A leucine on one helix, set among lysines, lies at the centre of this site on UPF0102 protein ENJ60_02580 from Gammaproteobacteria. The binder is a nanobody (VHH) of 115 residues. All structures and binding outcomes here come from computation, and none has been measured.

Target sequence: MIKIKKKQTEKNNLFSLFKQKNNSRSLLGDNAENLAEDFLVRKKFKLIQANFRTKMGEIDRIMLDSRTLVFVEVRYRKNSQVSPIESVDIFKQRKLIKTAKLFLLKYPQYEHYPCRFDVVGLKDLNFSSIIWVKDAFQLEE

Starting nanobody: QVQLVESGGALVQPGGSLRLSCAASGFTSSNPTIRWYRQAPGKEREWVAGMLAADGLISYEDSVKGRFTISRDDARNTVYLQMNSLKPEDTAVYYCNVRAEGNYWGQGTQVTVSS

Numbering runs sequentially along each chain, with no antibody scheme. The central leucine is target L105, and the starting binder surrounds it with R35 (CDR1), W47 (framework) and L52 (CDR2). To one side, binder L57 lies against target M56, K98, K101 and L102, and binder D55 forms a salt bridge with K101. To the other, binder R35 and R99 pair with target E111. Each round makes its swaps on the parent, the best design so far.

Round 1 combines T33I in CDR1 with D55E in CDR2, and predicted affinity is lower. E55 keeps the salt bridge to target K101, while I33 brushes target L105 but loses threonine's faint contact with E111. Binder R35 also stops packing against L105, and binder L57 against K101. Either larger side chain could be nudging its neighbours out of place.

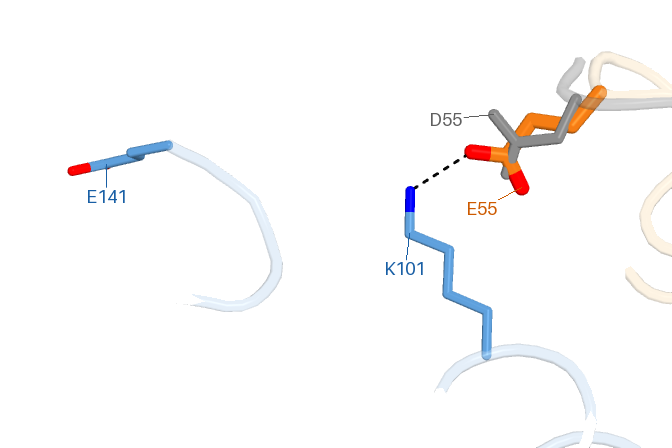
D55E near target K101 and E141, with the old side chain in gray, the new one in orange and target residues in blue. Throughout, dashed lines are the polar contacts of just the one model drawn; the discussion ignores those that don't recur across predictions.

Round 2 makes G50D in CDR2, which is expected to give a much weaker binder. The glycine just grazes target L105, and the variant cannot be placed reliably on the target. A carboxylate here would probably be stripped of water beside the leucine, with little to compensate.

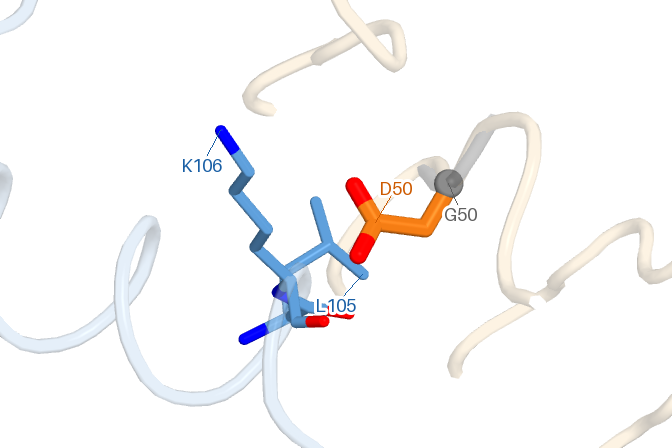
G50D laid onto the parent's pose, with target L105 and K106.

In round 3, the CDR1 swaps T33L and R35D give a far poorer predicted binder. In the parent, R35 hydrogen bonds to the backbone of target L104 and L105, rests against L105 and P108, and pairs with E111. The variant has no dependable pose. Aspartate cannot donate those hydrogen bonds and would repel E111, which makes it the likelier cause, although T33L may contribute.

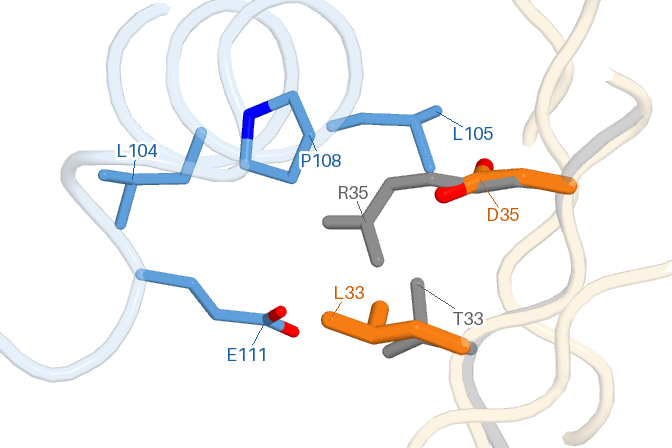
R35D and T33L laid onto the parent's pose, with target L104, L105, P108 and E111.

Round 4 tries G50F, and predicted affinity is much lower. No convincing complex emerges, even though phenylalanine is chemically suited to the nearby target L105. Since an acid and an aromatic ring both fare badly in place of glycine, lack of room is the simplest shared explanation.

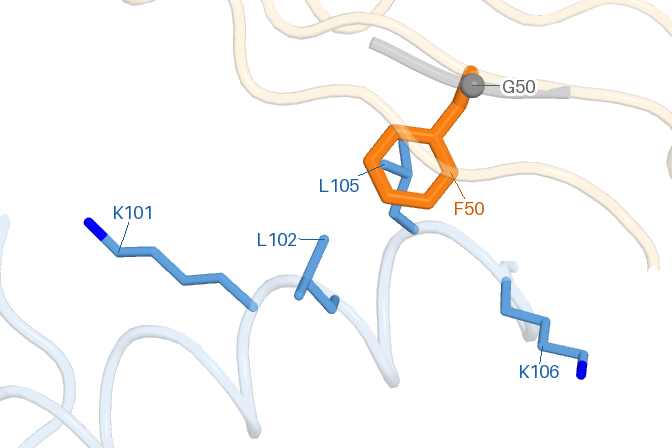
G50F laid onto the parent's pose, with target K101, L102, L105 and K106.

With L57V in CDR2, the round 5 design is expected to be a far weaker binder. Leucine reaches across target M56, K98, K101 and L102, whereas the valine variant finds no settled position. Valine is still hydrophobic, but it is shorter and branches closer to the backbone, so it probably cannot span this patch.

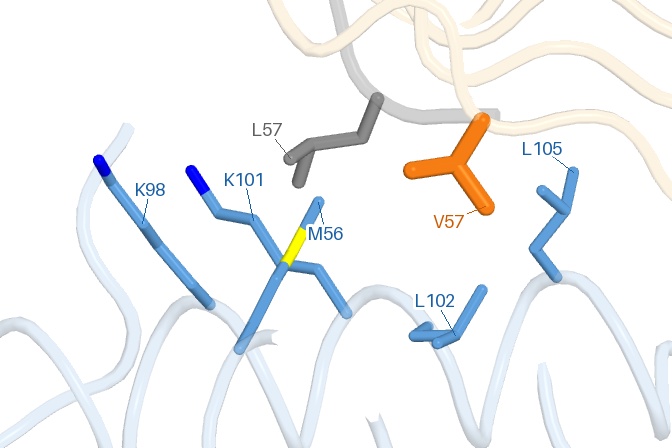
L57V with target M56, K98, K101, L102 and L105.

Round 6 swaps M51Y in CDR2, leaving predicted affinity about the same. Both residues only skim target L105. Binder D55 gains packing against target K101, while binder W47 loses its packing and backbone hydrogen bond with L105. Position 51 seems peripheral, and the swap is not kept.

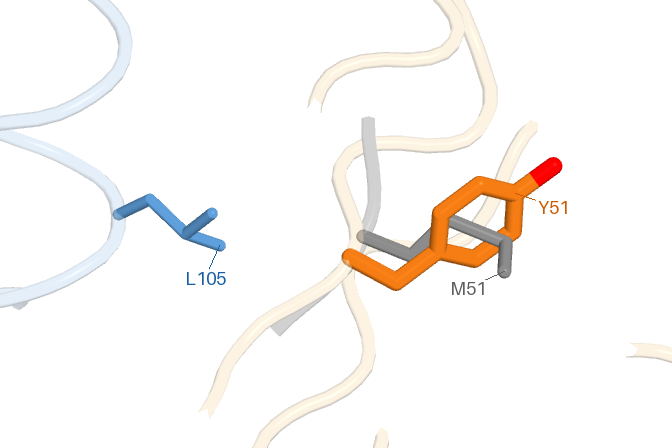
M51Y beside target L105.

Round 7 pairs N31K in CDR1 with R99K in CDR3, and the result is a comparable predicted binder. Position 31 makes no lasting contact either way. K99 still lies against target E111 but gives up arginine's salt bridge, gaining packing and a hydrogen bond with target H112. This looks like an even trade, and the parent stays.

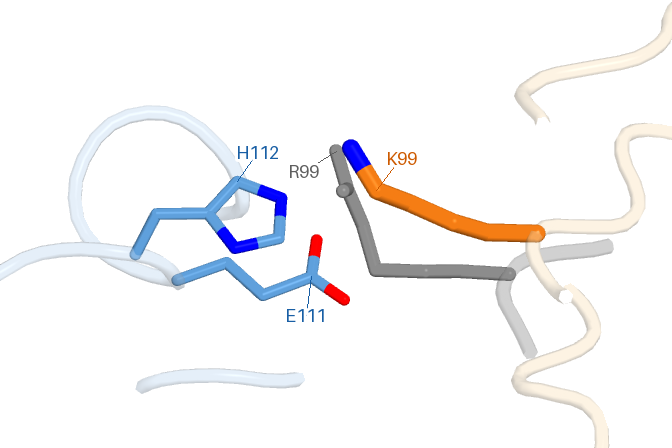
R99K with target E111 and H112.

For R35K with M51Y in round 8, predicted affinity is far lower. The variant's placement is too uncertain to read contacts from. M51Y alone changes little, so suspicion falls on R35K. Lysine keeps the charge but lacks the broad guanidinium group that can engage the target backbone and E111 together, suggesting that charge alone is not enough here.

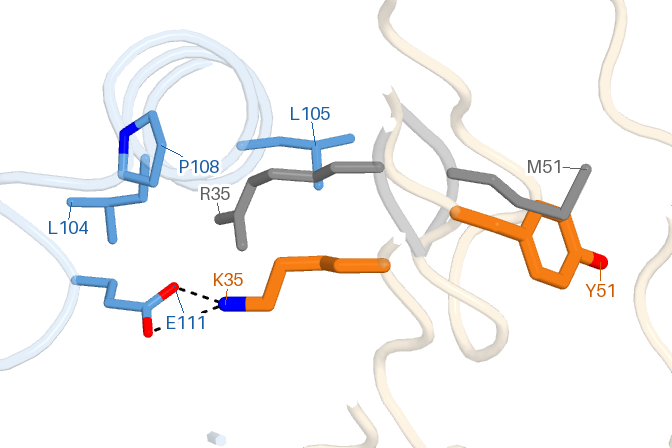
R35K and M51Y with target L104, L105, P108 and E111.

Round 9 makes L57F, which gives a better predicted binder. The ring keeps leucine's contacts with target M56, K98 and K101, and lies against L105 in place of L102. Binder W47 picks up L102 while losing its hydrogen bond to the L105 backbone, and binder T33 now packs and hydrogen bonds with target E111. A broad, flat side chain plausibly covers the methionine, the leucine and the lysines' carbon stems more fully. This design becomes the parent.

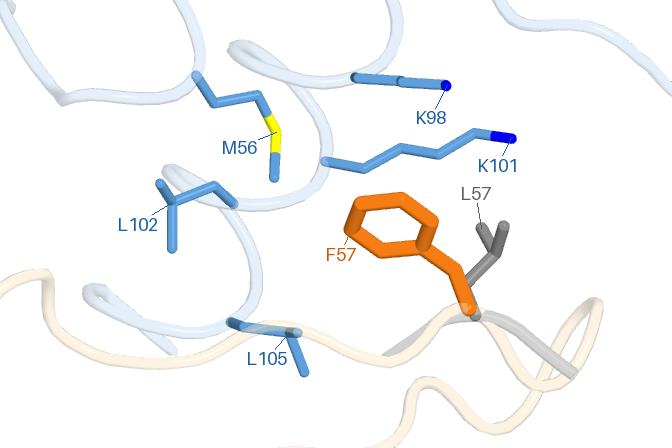
L57F, with the old binder laid onto the new pose beside target M56, K98, K101, L102 and L105.

Round 10 introduces A53V in CDR2, and the design is expected to be a weaker binder. Alanine has a glancing contact with target E111, valine has no consistent contact, and neighbouring binder L52 loses its packing against E111. The branched side chain may shift the loop.

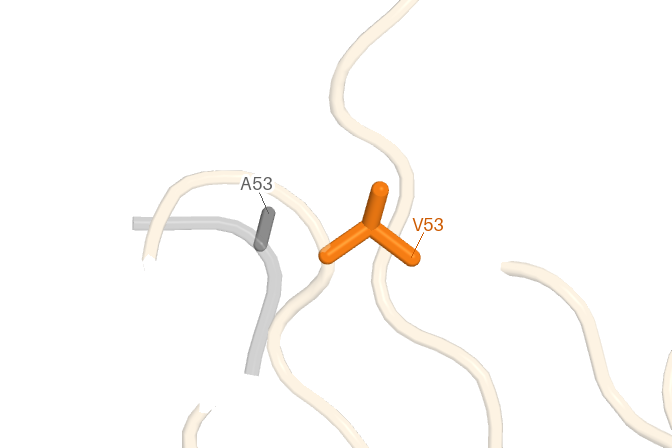
A53V, with the old binder laid onto the new pose and no target residue close enough to draw.

In round 11, A53V comes with P32L in CDR1, and predicted affinity is much lower. The variant has no trustworthy pose, yet P32 makes no regular contact with the target, so contacts do not explain the larger drop. The proline may help hold CDR1 in shape next to binder T33.

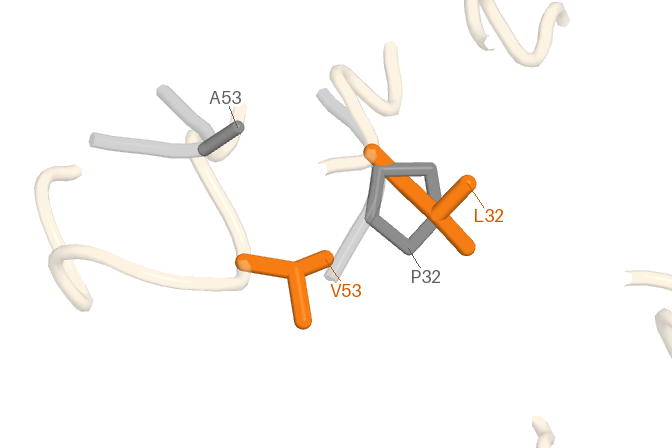
A53V and P32L laid onto the parent's pose, with no target residue close enough to draw.

Round 12 makes R99K and A100S in CDR3, and predicted affinity is essentially unchanged. In this parent R99 rests against target P108, and lysine replaces that contact with a hydrogen bond to the P108 backbone. Neither residue at position 100 engages the target consistently. The swaps are not carried forward.

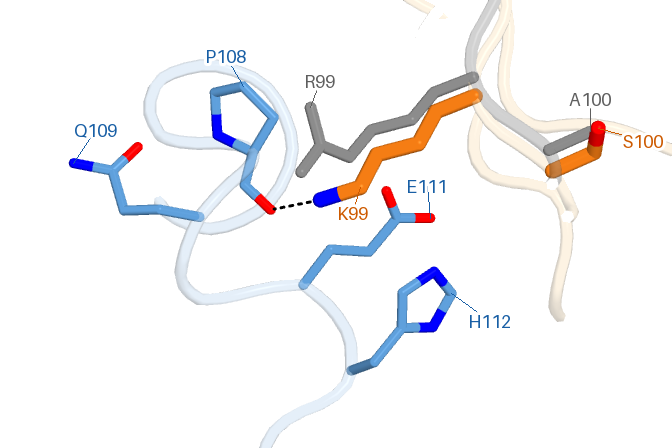
R99K and A100S with target P108, Q109, E111 and H112.

Round 13 joins R99K to I58F in CDR2, giving a much poorer predicted binder. I58 only brushes target L105, and the variant cannot be positioned with confidence. Because R99K is tolerated in earlier pairings, I58F is the likelier cause, perhaps by disturbing the strand that carries binder F57.

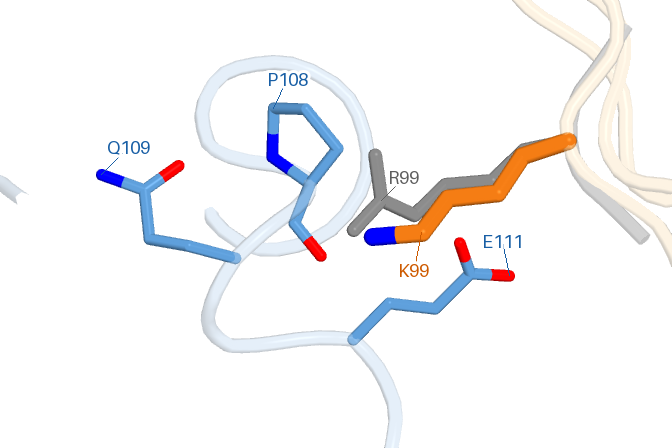
R99K laid onto the parent's pose, with target P108, Q109 and E111.

Round 14 joins R99K to S59G in CDR2, and the design is expected to be a much stronger binder. K99 again hydrogen bonds to the backbone of target P108. Serine lightly touches target M56, L102 and L105, and glycine keeps only the faint leucine contacts. These small changes do not explain so large a gain. Removing the serine side chain may let the strand settle more comfortably against the helix, but S59G is not tested alone, so the credit belongs to the pair. Both swaps enter the parent.

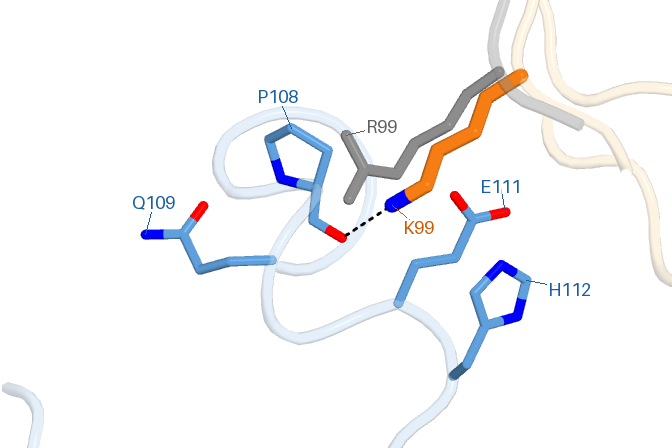
R99K with target P108, Q109, E111 and H112.

Round 15 makes F57L, restoring the starting residue, and predicted affinity is far lower. In this parent the ring covers target M56, K98, K101, L102 and L105, while leucine holds only the lysines. Binder T33 and L52 also lose their grip on target E111. This single swap supports the idea that the ring helps seat the wider interface, and F57 stays.

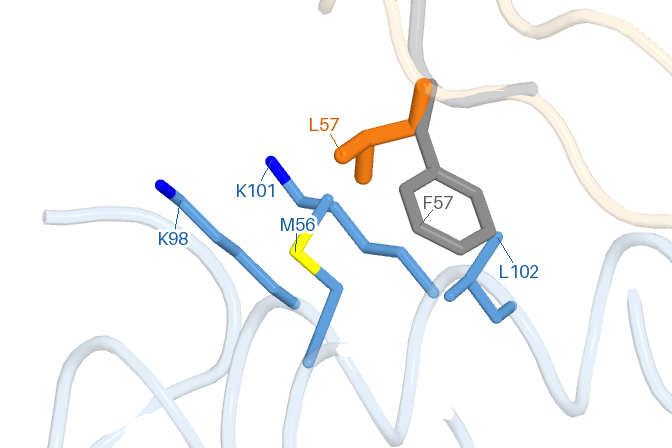
F57L, with the old binder laid onto the new pose beside target M56, K98, K101 and L102.

In round 16, L52W and I58Y in CDR2 yield a poorer predicted binder. Tryptophan keeps leucine's contacts with target L105 and E111 but trades K101 for L104. Y58 grazes L105 as isoleucine does, and binder W47 regains its hydrogen bond to the L105 backbone. The cost may lie in the lost K101 packing or in an aromatic ring at position 58, and this pair cannot separate them.

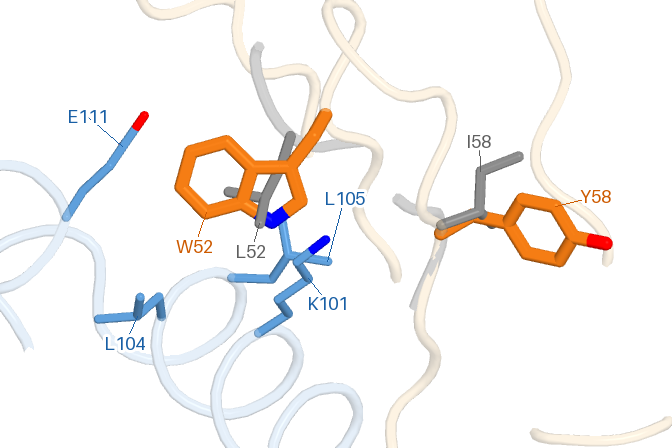
L52W and I58Y with target K101, L104, L105 and E111.

The best design overall comes from round 14. It carries L57F, S59G and R99K, has a confidently modelled interface, and is expected to be a much stronger binder than the starting nanobody.

Final nanobody: QVQLVESGGALVQPGGSLRLSCAASGFTSSNPTIRWYRQAPGKEREWVAGMLAADGFIGYEDSVKGRFTISRDDARNTVYLQMNSLKPEDTAVYYCNVKAEGNYWGQGTQVTVSS

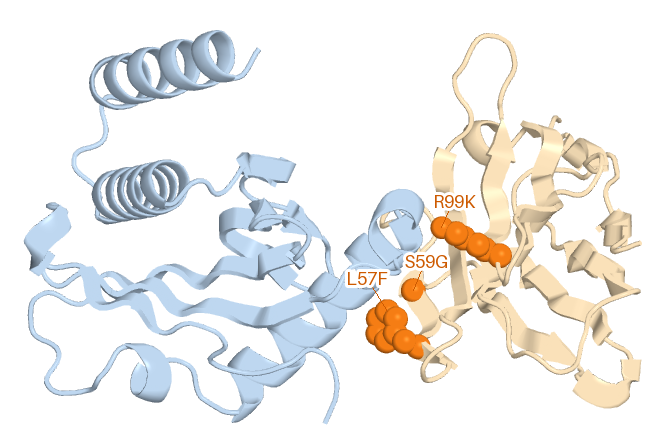
The whole final complex, with the target in pale blue, the binder in pale orange and side chains that differ from the start as orange spheres.

The predictions favor a binder that encloses target L105 in hydrophobic side chains. Binder W47, L52 and F57 do this, with phenylalanine preferred to leucine at 57 for the patch running from target M56 to L105. Binder position 35 appears to need arginine, which engages both the target backbone and E111, while T33 adds a hydrogen bond to that glutamate.

Around this core, the final model uses polar contacts. Binder D55 and E61 pair with target K101 and K106 respectively, although D55 also sits near the like charge of target E140. Binder D62 lies against target T54 and K55 and hydrogen bonds with K55, and binder K99 reaches the P108 backbone. Binder positions 61 and 62 are never varied, so their importance is untested.

The predictions also favor glycine at binder position 50, and glycine at 59 together with lysine at 99. They argue against shrinking 57, replacing R35 or putting valine at 53. On the less direct evidence of paired swaps, they also discourage aromatic rings at 58, tryptophan at 52, larger hydrophobic residues at 33 and the loss of P32.